# A minibinder on the sheet edge of NADPH-dependent 7-cyano-7-deazaguanine reductase

The binder covers an exposed β-strand of bacterial NADPH-dependent 7-cyano-7-deazaguanine reductase, together with the glycine-rich loop that leads into it and the helix beside it. The strand offers free backbone groups for pairing, and the helix presents a mix of charged and nonpolar side chains. All structures and binding outcomes described here come from computation rather than experiment.

Target sequence: MPTQKKDLAQLDALGKKTEPRRTLEVFPNHGGEKVRVTMACAEFSCFCPMTHQPDYATLDISYTPDEYVLESKSVKLYLESFRNVGIFHEHLVVDIAKDIINRANPHALCVTAHFNRRGGIAISASYEWSK

Starting binder sequence: DDDDYLVQVKVEPDDGDILVYVYVRDDDGDDDLVFVQRVDSDNFSVTAEETDDGLRVTVTDADGDAQTAIVPPRRQ

Backbone model:
Amino acid sequence: MPTQKKDLAQLDALGKKTEPRRTLEVFPNHGGEKVRVTMACAEFSCFCPMTHQPDYATLDISYTPDEYVLESKSVKLYLESFRNVGIFHEHLVVDIAKDIINRANPHALCVTAHFNRRGGIAISASYEWSK
Amino acid sequence: DDDDYLVQVKVEPDDGDILVYVYVRDDDGDDDLVFVQRVDSDNFSVTAEETDDGLRVTVTDADGDAQTAIVPPRRQ
């Protein structure tokens, strides 16, 4: 059975199940023009500490890269890591934004969450930042 | 749709703290600012509930201190 370096790297990642809440990866931005990058997560979930119930949301992440671009698969895995994390709704956008700023240092960033709420009330939260 | 209240929370940094702006959409579709609260902790929550006096919006910080605003009920 041939074993490739990619197979070993895959096994190594699976063996490292201890991870920080920040698993964002980046690669260099070689583009000459500023572009606005938008990523959406339609099935985001986390845990509400006040009600002890899961919270579901659509997340929109929009940023203008400077030196680095977020690697999209890592963003997906990073967002999935919140499934069992107890966090307040509006604080969520702040935490995500701070992690992106720390890792990618973009020109501008907006993180928006649209929470699914019952009872005729819809709440959204956004964090806007620029350097 | 007149059945849904739309609450928008905008958060931005302010000199080591966080400013929390709360907007509620009125009957004309405009987002009206209900209140602004400075929070010195990264940990806060926003809740909203219908009451006889209108929509009650509450911001609670990590210490359990809460500030509340009432948005008058929609017409009809």

In the starting design, Tyr5, Val7, Val9 and Val11 of binder strand 1 pair backbone to backbone with the target from Gly120 to Ser126. The binder's Asp42 to Val46, running from a loop into strand 4, meet target Phe88 and the helix residues Glu90, His91 and Lys98. Binder Ala48 and Leu55 rest against target Ile121. Each mutant is made from, and compared with, the best design so far, called the parent.

## Strand 1 and its surroundings

Mutating Tyr5 to Thr and Lys10 to His sends computed binding down. In the parent, the Tyr5 backbone hydrogen-bonds to target Gly120 and Ala122, while Lys10 only grazes target Ser126. The mutant cannot be placed reliably on the target. Threonine could make the same backbone bonds, so the contacts do not explain the loss.

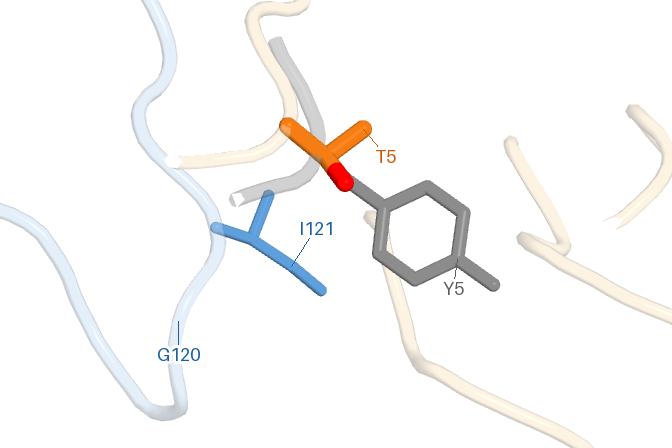
Binder Tyr5 to Thr beside target Gly120 and Ile121, with the old side chain in gray, the new one in orange and target residues in blue. Dashes in these pictures mark polar contacts in a single prediction; some don't hold up in repeat predictions, and the text doesn't count them.

With Glu12 to Arg, computed binding goes up. The glutamate sits at the fringe of target Tyr127 and Glu128, and the arginine only brushes Glu128. Replacing a negative charge with a positive one near that acid plausibly helps, although no salt bridge appears. Elsewhere, binder Leu6 settles against target Ala122, and binder Val46 loses its backbone hydrogen bond to target Glu90. This mutant becomes the parent.

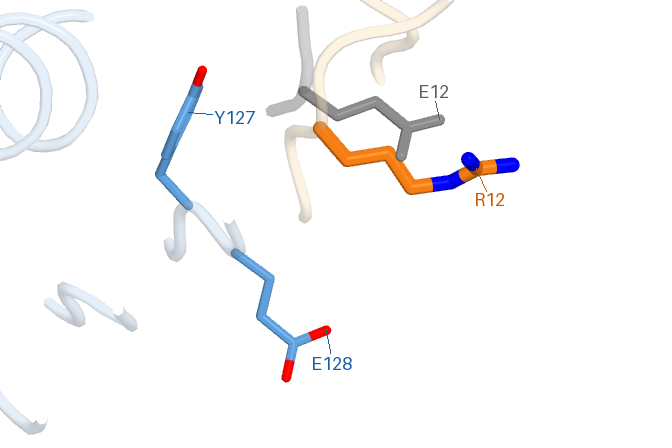
Binder Glu12 to Arg, with target Tyr127 and Glu128.

Asp4 to Ser, Lys10 to Arg and Ala48 to Leu together take computed binding far down. Asp4, just before strand 1, lies against target Gly120 and forms a salt bridge with target Arg117 that neutral serine cannot keep. Leucine may also be too large where Ala48 meets target Ile121, whereas Lys10 has little contact to lose. No dependable pose emerges, so both explanations remain guesses.

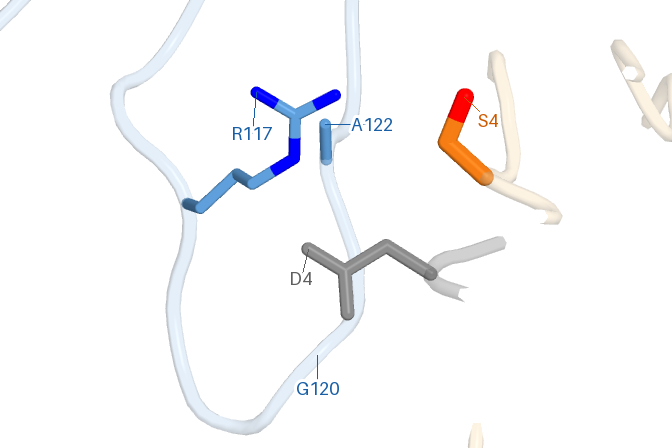
Binder Asp4 to Ser, laid onto the parent's pose, with target Arg117, Gly120 and Ala122.

For Val7 to Ala, Gln8 to Ser and Phe44 to Leu, computed binding goes down sharply. The parent's Val7 pairs with the target strand and touches its Ile123, Gln8 barely reaches target Ser124, and Phe44 leans on target Glu90 and His91. Smaller side chains at 7 and 44 could loosen the packing against strand and helix at once, but the mutant's placement is too uncertain to show this.

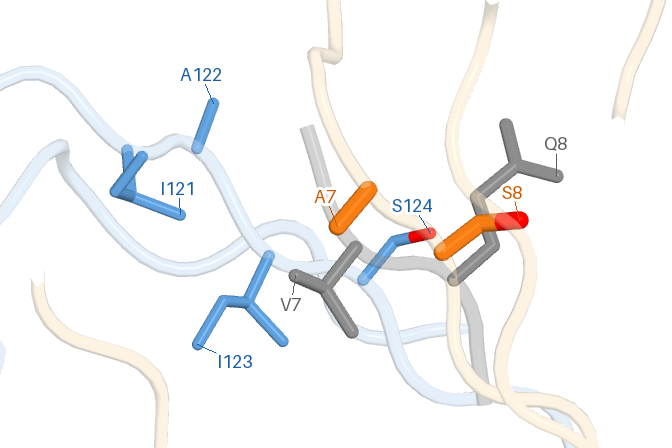
Binder Val7 to Ala and Gln8 to Ser, with the target strand from Ile121 to Ser124.

## The helix side and the paired strands

Leu6 to Ile with Asn43 to Asp leaves computed binding about level. Isoleucine keeps only a trace of leucine's contact with target Ala122, while the loop aspartate turns a glancing contact with target His91 into a hydrogen bond. The effects may cancel, or both may be small. Neither mutation is kept.

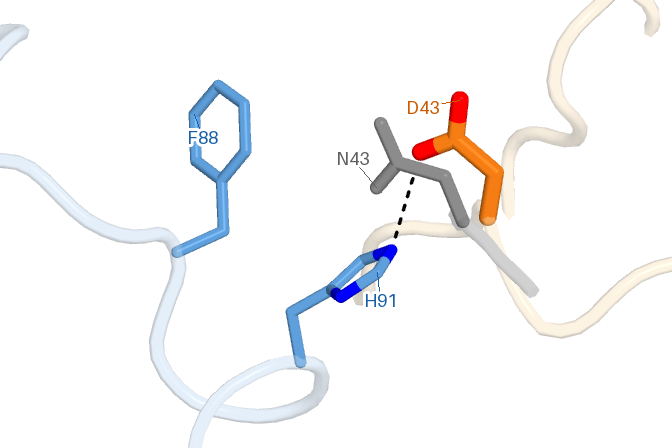
Binder Asn43 to Asp, with target Phe88 and His91.

When Asp4 to Thr is combined with Val46 to His, computed binding goes far down. Threonine lacks the charge that ties Asp4 to target Arg117, and histidine puts a polar ring where the compact Val46 fits against target Glu90. Either could explain why the mutant has no well-defined position on the target.

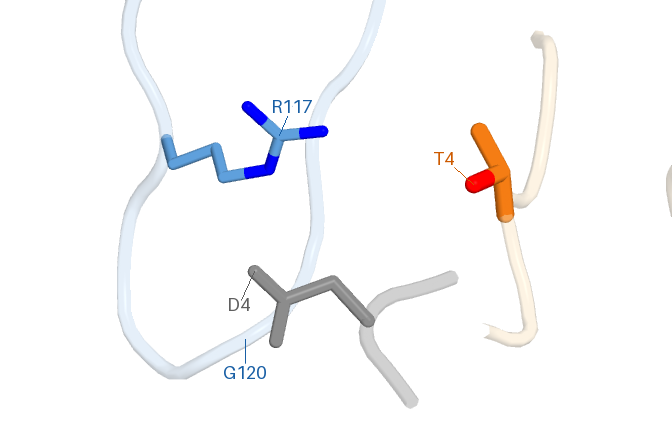
Binder Asp4 to Thr, superimposed on the parent's pose, with target Arg117 and Gly120.

Gln8 to Tyr, Val46 to Tyr and Leu55 to Phe bring computed binding steeply down. Gln8 hardly meets the target, but Val46 sits against target Glu90, and Leu55, on strand 5, against target Ile121. Aromatic rings may overfill those already occupied spaces, though there is no trustworthy model of the complex to confirm it.

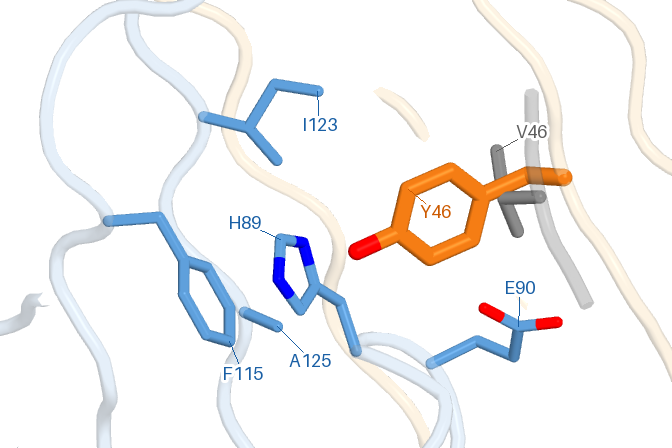
Binder Val46 to Tyr, with target His89, Glu90, Phe115, Ile123 and Ala125.

In the mutant carrying Leu6 to Trp, Val9 to Ala and Asp42 to Trp, computed binding goes down a long way. Leu6 and Val9 cover target Ala122 and Ala125, respectively, while Asp42 makes a backbone hydrogen bond to target His91 and a salt bridge to target Lys98. The new pose is unresolved. Added bulk, thinner packing at position 9 and the missing charge are all possible causes.

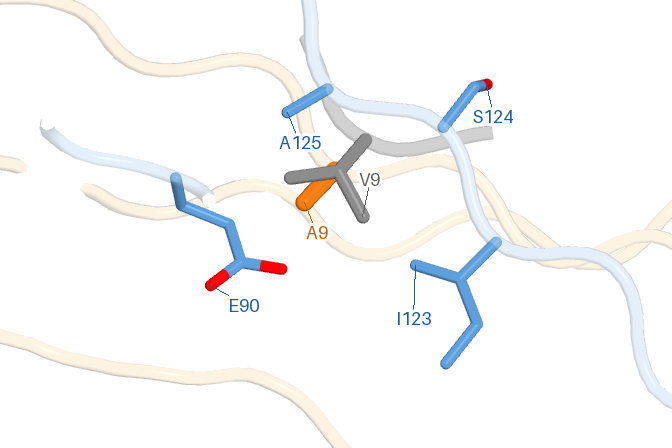
Binder Val9 to Ala, with target Glu90, Ile123, Ser124 and Ala125.

Asn43 to Leu, on its own, makes little difference to computed binding. Where asparagine skims target His91, leucine lies against both His91 and target Lys16. Binder Asp42 and Ser45 also gain contact with target His91 and Phe88, respectively, and binder Val46 recovers its backbone bond to target Glu90. The added contacts bring no clear benefit, which suggests that position 43 is tolerant and contributes little. The parent keeps Asn43.

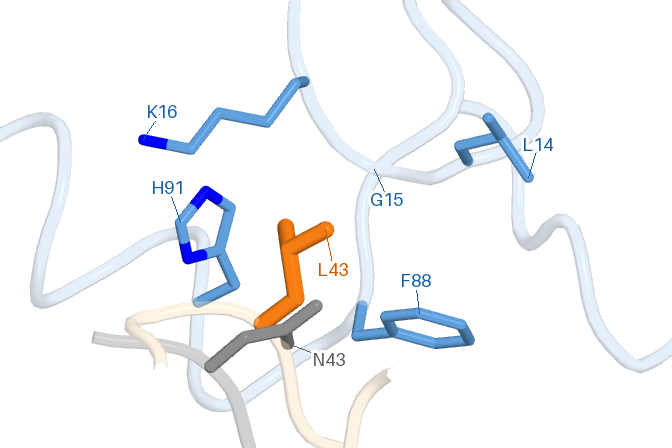
Binder Asn43 to Leu, with target Leu14, Gly15, Lys16, Phe88 and His91.

With Tyr5 to Gln and Glu49 to Gln, computed binding goes down. In this parent Tyr5 rests on target Ile121 as well as pairing through its backbone, while Glu49 on strand 4 scarcely reaches the same isoleucine. The mutant has no reliable pose. Loss of the aromatic ring would fit both this result and the threonine one, but neither mutant isolates it.

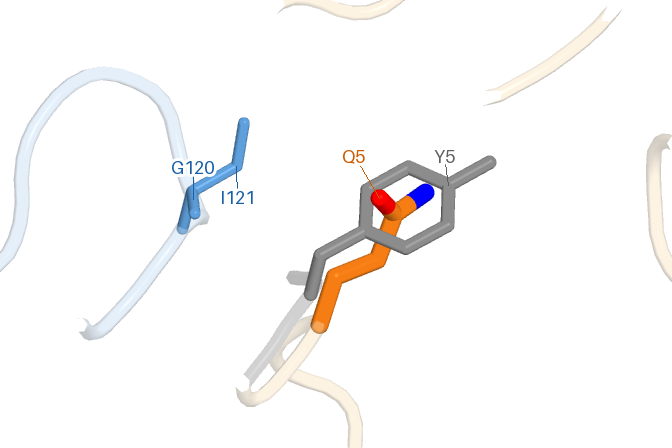
Binder Tyr5 to Gln, with target Gly120 and Ile121.

Pro13 to Trp, Asp42 to Thr and Val46 to Asn drive computed binding far down. Pro13, at the end of strand 1, nestles against target Tyr127 and Trp129, a common pairing of proline with aromatic rings that a bulky tryptophan may disturb. The other mutations remove the charge facing target Lys98 and the nonpolar contact with target Glu90. Their shares cannot be separated, and the binder's placement is unclear.

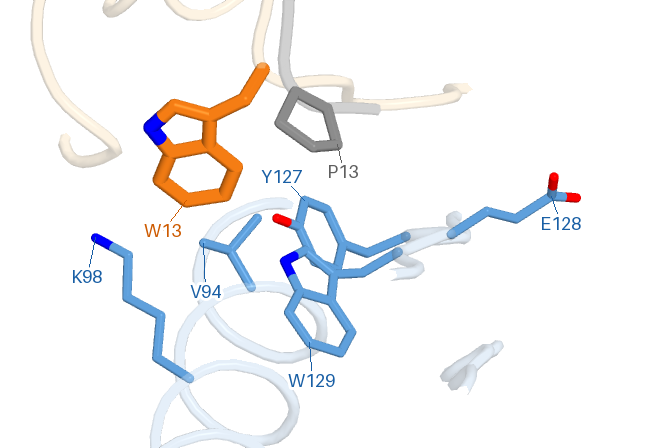
Binder Pro13 to Trp, with target Val94, Lys98, Tyr127, Glu128 and Trp129.

After Val7 to Asn and Asn43 to Ser, computed binding is sharply down. Val7 pairs with target Ala122 and Ser124 and lays its side chain on target Ile123, a role that suits polar asparagine poorly. No convincing complex is predicted. Since position 43 only grazes target His91 and accepts both aspartate and leucine, the mutation at 7 is the likelier cause.

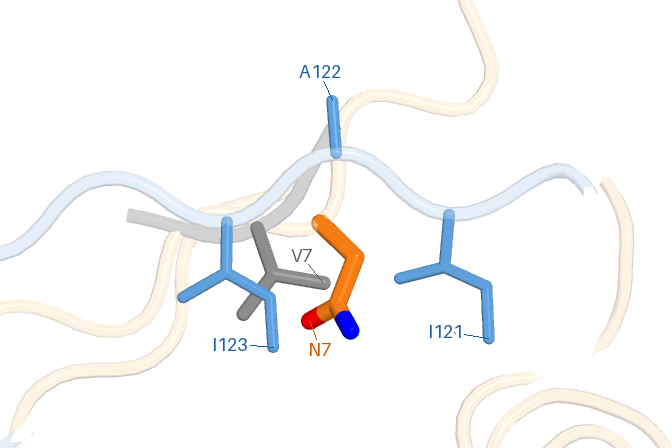
Binder Val7 to Asn, laid onto the parent's pose, with target Ile121, Ala122 and Ile123.

## Around target Glu90 and Arg117

Ser45 to Asp leaves computed binding essentially unchanged. The serine, at the start of strand 4, has only marginal contact with target Glu90, and aspartate brings a like charge close to it. Repulsion might be expected, and the contacts do not show why it costs so little. The mutation is not carried forward.

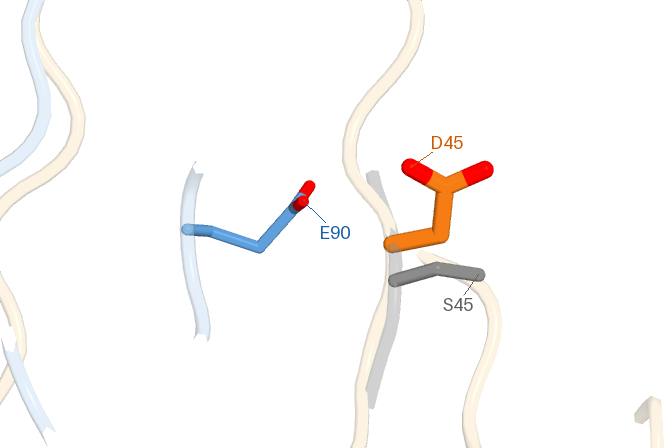
Binder Ser45 to Asp, with target Glu90.

With Leu6 to Asp and Lys10 to Trp, computed binding holds steady. Asp6 trades packing on target Ala122 for a salt bridge with target Arg117, and Trp10 spreads over target Cys110 and Ser126. The backbones of binder Tyr5 and Val46 gain hydrogen bonds to target Arg117 and Glu90, respectively, and binder Arg12 settles against target Glu128. The richer interface yields no net gain, so the parent stays.

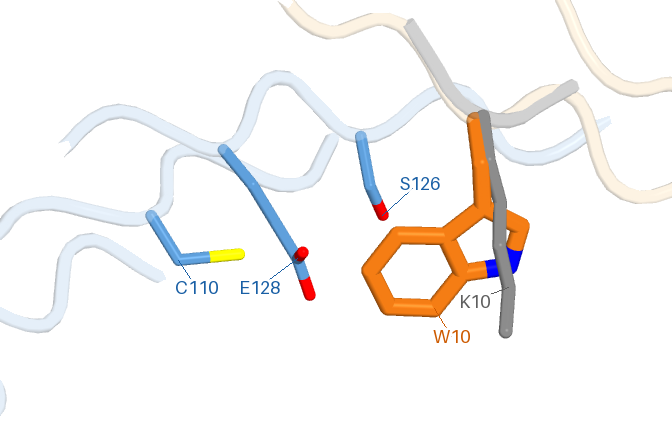
Binder Lys10 to Trp, with target Cys110, Ser126 and Glu128.

Val11 to Ile and Ser45 to His move computed binding up. Isoleucine keeps valine's strand pairing and its contacts with target Val94 and Tyr127, and the longer side chain also reaches target Glu90. His45 lies against target Phe88 and hydrogen-bonds to Glu90, as does the backbone of binder Val46. A ring that can donate a hydrogen bond seems well matched to a spot between an aromatic residue and an acid, although either mutation could supply the gain. Both enter the parent.

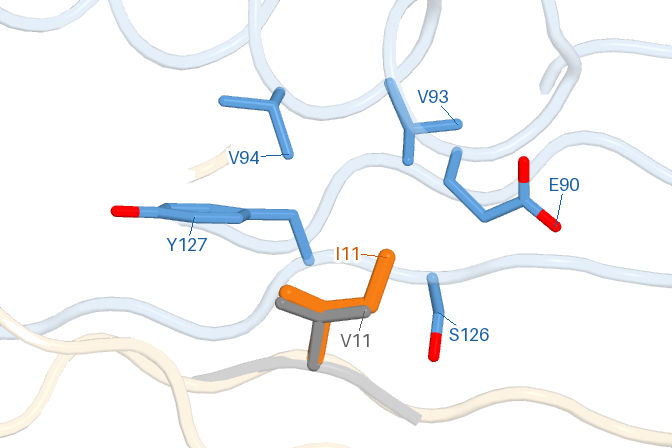
Binder Val11 to Ile, with target Glu90, Val93, Val94, Ser126 and Tyr127.

Combining Leu6 to Val, Ile11 to Tyr and Phe44 to Val takes computed binding down. Tyr11 keeps isoleucine's packing partners and hydrogen-bonds to the backbone of target Glu90, but no longer pairs with target Glu128. Val44 keeps the backbone bond to target His91 and loses the packing on Glu90, while Val6 barely reaches target Ala122.

Binder Val7, Val9 and Asn43 gain packing, but binder Asp4 and Val46 lose some, and the salt bridge from binder Asp42 to target Lys98 disappears. The large ring at 11, the smaller side chain at 44, or both may shift how the binder sits against the helix. The parent is retained.

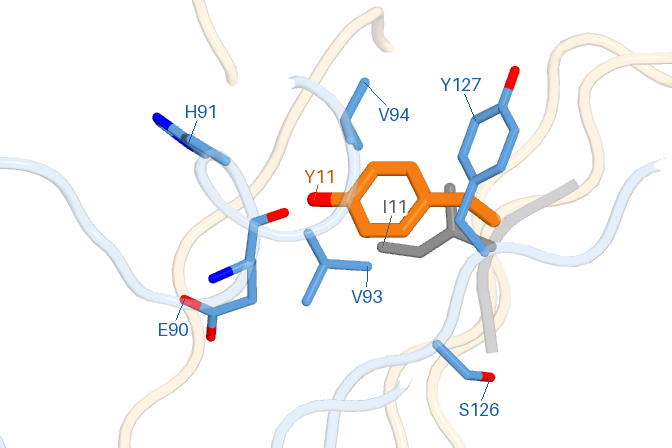
Binder Ile11 to Tyr, with target Glu90, His91, Val93, Val94, Ser126 and Tyr127.

For Leu6 to Asp with Val9 to Ile, computed binding goes up. Asp6 again exchanges target Ala122 for a salt bridge with target Arg117, which also bonds to the binder's Tyr5 backbone. Ile9 retains valine's pairing with target Ser124 and Ser126 and its contact with target Ala125. Binder Pro13 gains packing on target Trp129, and binder Val46 loses it on target Glu90.

Asp6 brings no net gain alongside Trp10 in an earlier parent, so a fuller fit at position 9 may matter here, but no mutant isolates it. Both mutations are carried forward.

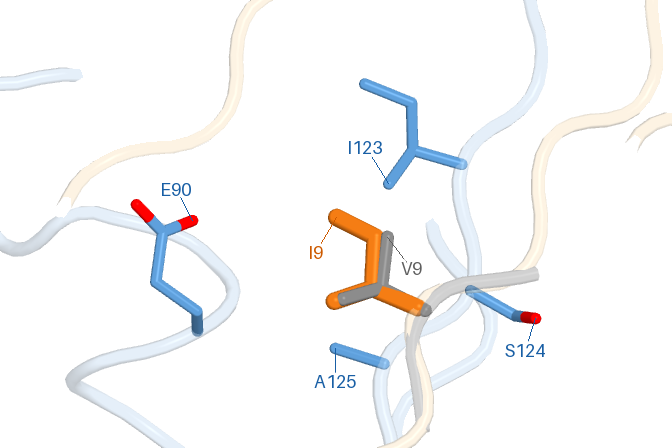
Binder Val9 to Ile, with target Glu90, Ile123, Ser124 and Ala125.

## The rim and the strands behind it

Gln8 to Thr, Val22 to Ile and Asp32 to Gln send computed binding up. Position 8 only skims target Ser124 before and after, and positions 22 and 32, on strands 2 and 3, make no lasting contact with the target. Binder Val46 regains its packing against target Glu90. The direct contacts explain little, although threonine and isoleucine suit β-strands and may steady the binder's own sheet. This mutant becomes the parent.

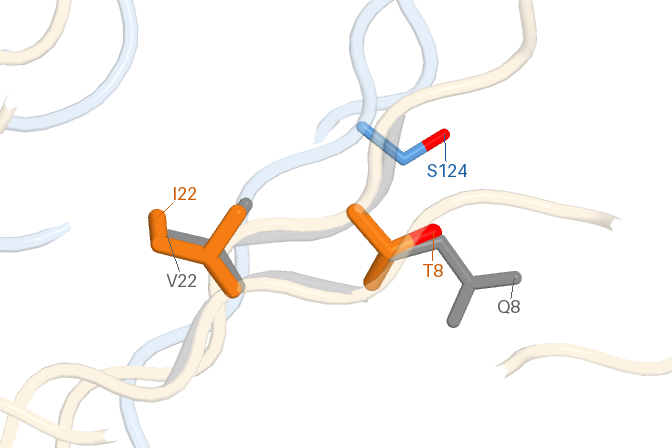
Binder Gln8 to Thr and Val22 to Ile, with target Ser124.

With Glu50 to Val, computed binding stays about where it is. The strand 4 glutamate lies just within reach of target Gly119 and Ile121, and valine makes fuller contact with Ile121. This nonpolar pairing at the rim apparently adds little, and it is not kept.

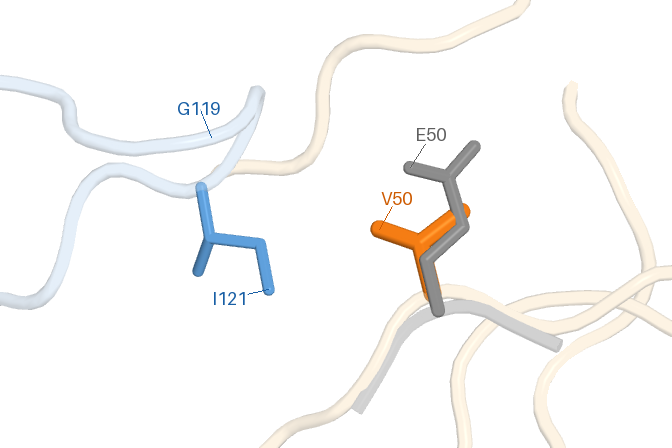
Binder Glu50 to Val, with target Gly119 and Ile121.

## The whole interface

The best design carries Leu6 to Asp, Gln8 to Thr, Val9 to Ile, Val11 to Ile, Glu12 to Arg, Val22 to Ile, Asp32 to Gln and Ser45 to His. Its computed binding is far above that of the starting design, and its interface is predicted with confidence.

Final binder sequence: DDDDYDVTIKIRPDDGDILVYIYVRDDDGDDQLVFVQRVDSDNFHVTAEETDDGLRVTVTDADGDAQTAIVPPRRQ

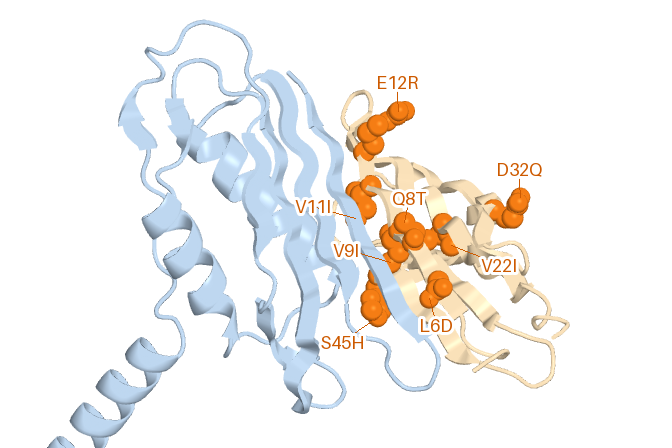
The final complex, with the target in pale blue, the binder in pale orange and side chains that differ from the start as orange spheres.

## What this target wants from a binder

The predictions favor a binder strand that extends the target's sheet, with positions 5, 7, 9 and 11 pairing along target Gly120 to Glu128. The preferred side chains are tyrosine at 5, valine at 7 and isoleucine at 9 and 11, followed by proline at 13 against target Tyr127 and Trp129.

Around that strand, they favor complementary charges: binder Asp4 and Asp6 by target Arg117, binder Asp42 by target Lys98, and binder Arg12 near target Glu128. Arg12 is the only gain traced to a single mutation. On the helix side, binder Phe44, His45 and a compact Val46 gather around target Glu90, while binder Ala48 and Leu55 cover target Ile121.

Computed binding goes down in mutants that remove the binder's acids at 4 or 42, replace its rings at 5, 13 or 44, shrink 7 or 9, make 7 or 46 polar, or enlarge 46, 48 or 55. These changes are best avoided, though each is tested only alongside others. Binder positions 43 and 50 appear more forgiving, but extra contact there does not raise predicted binding.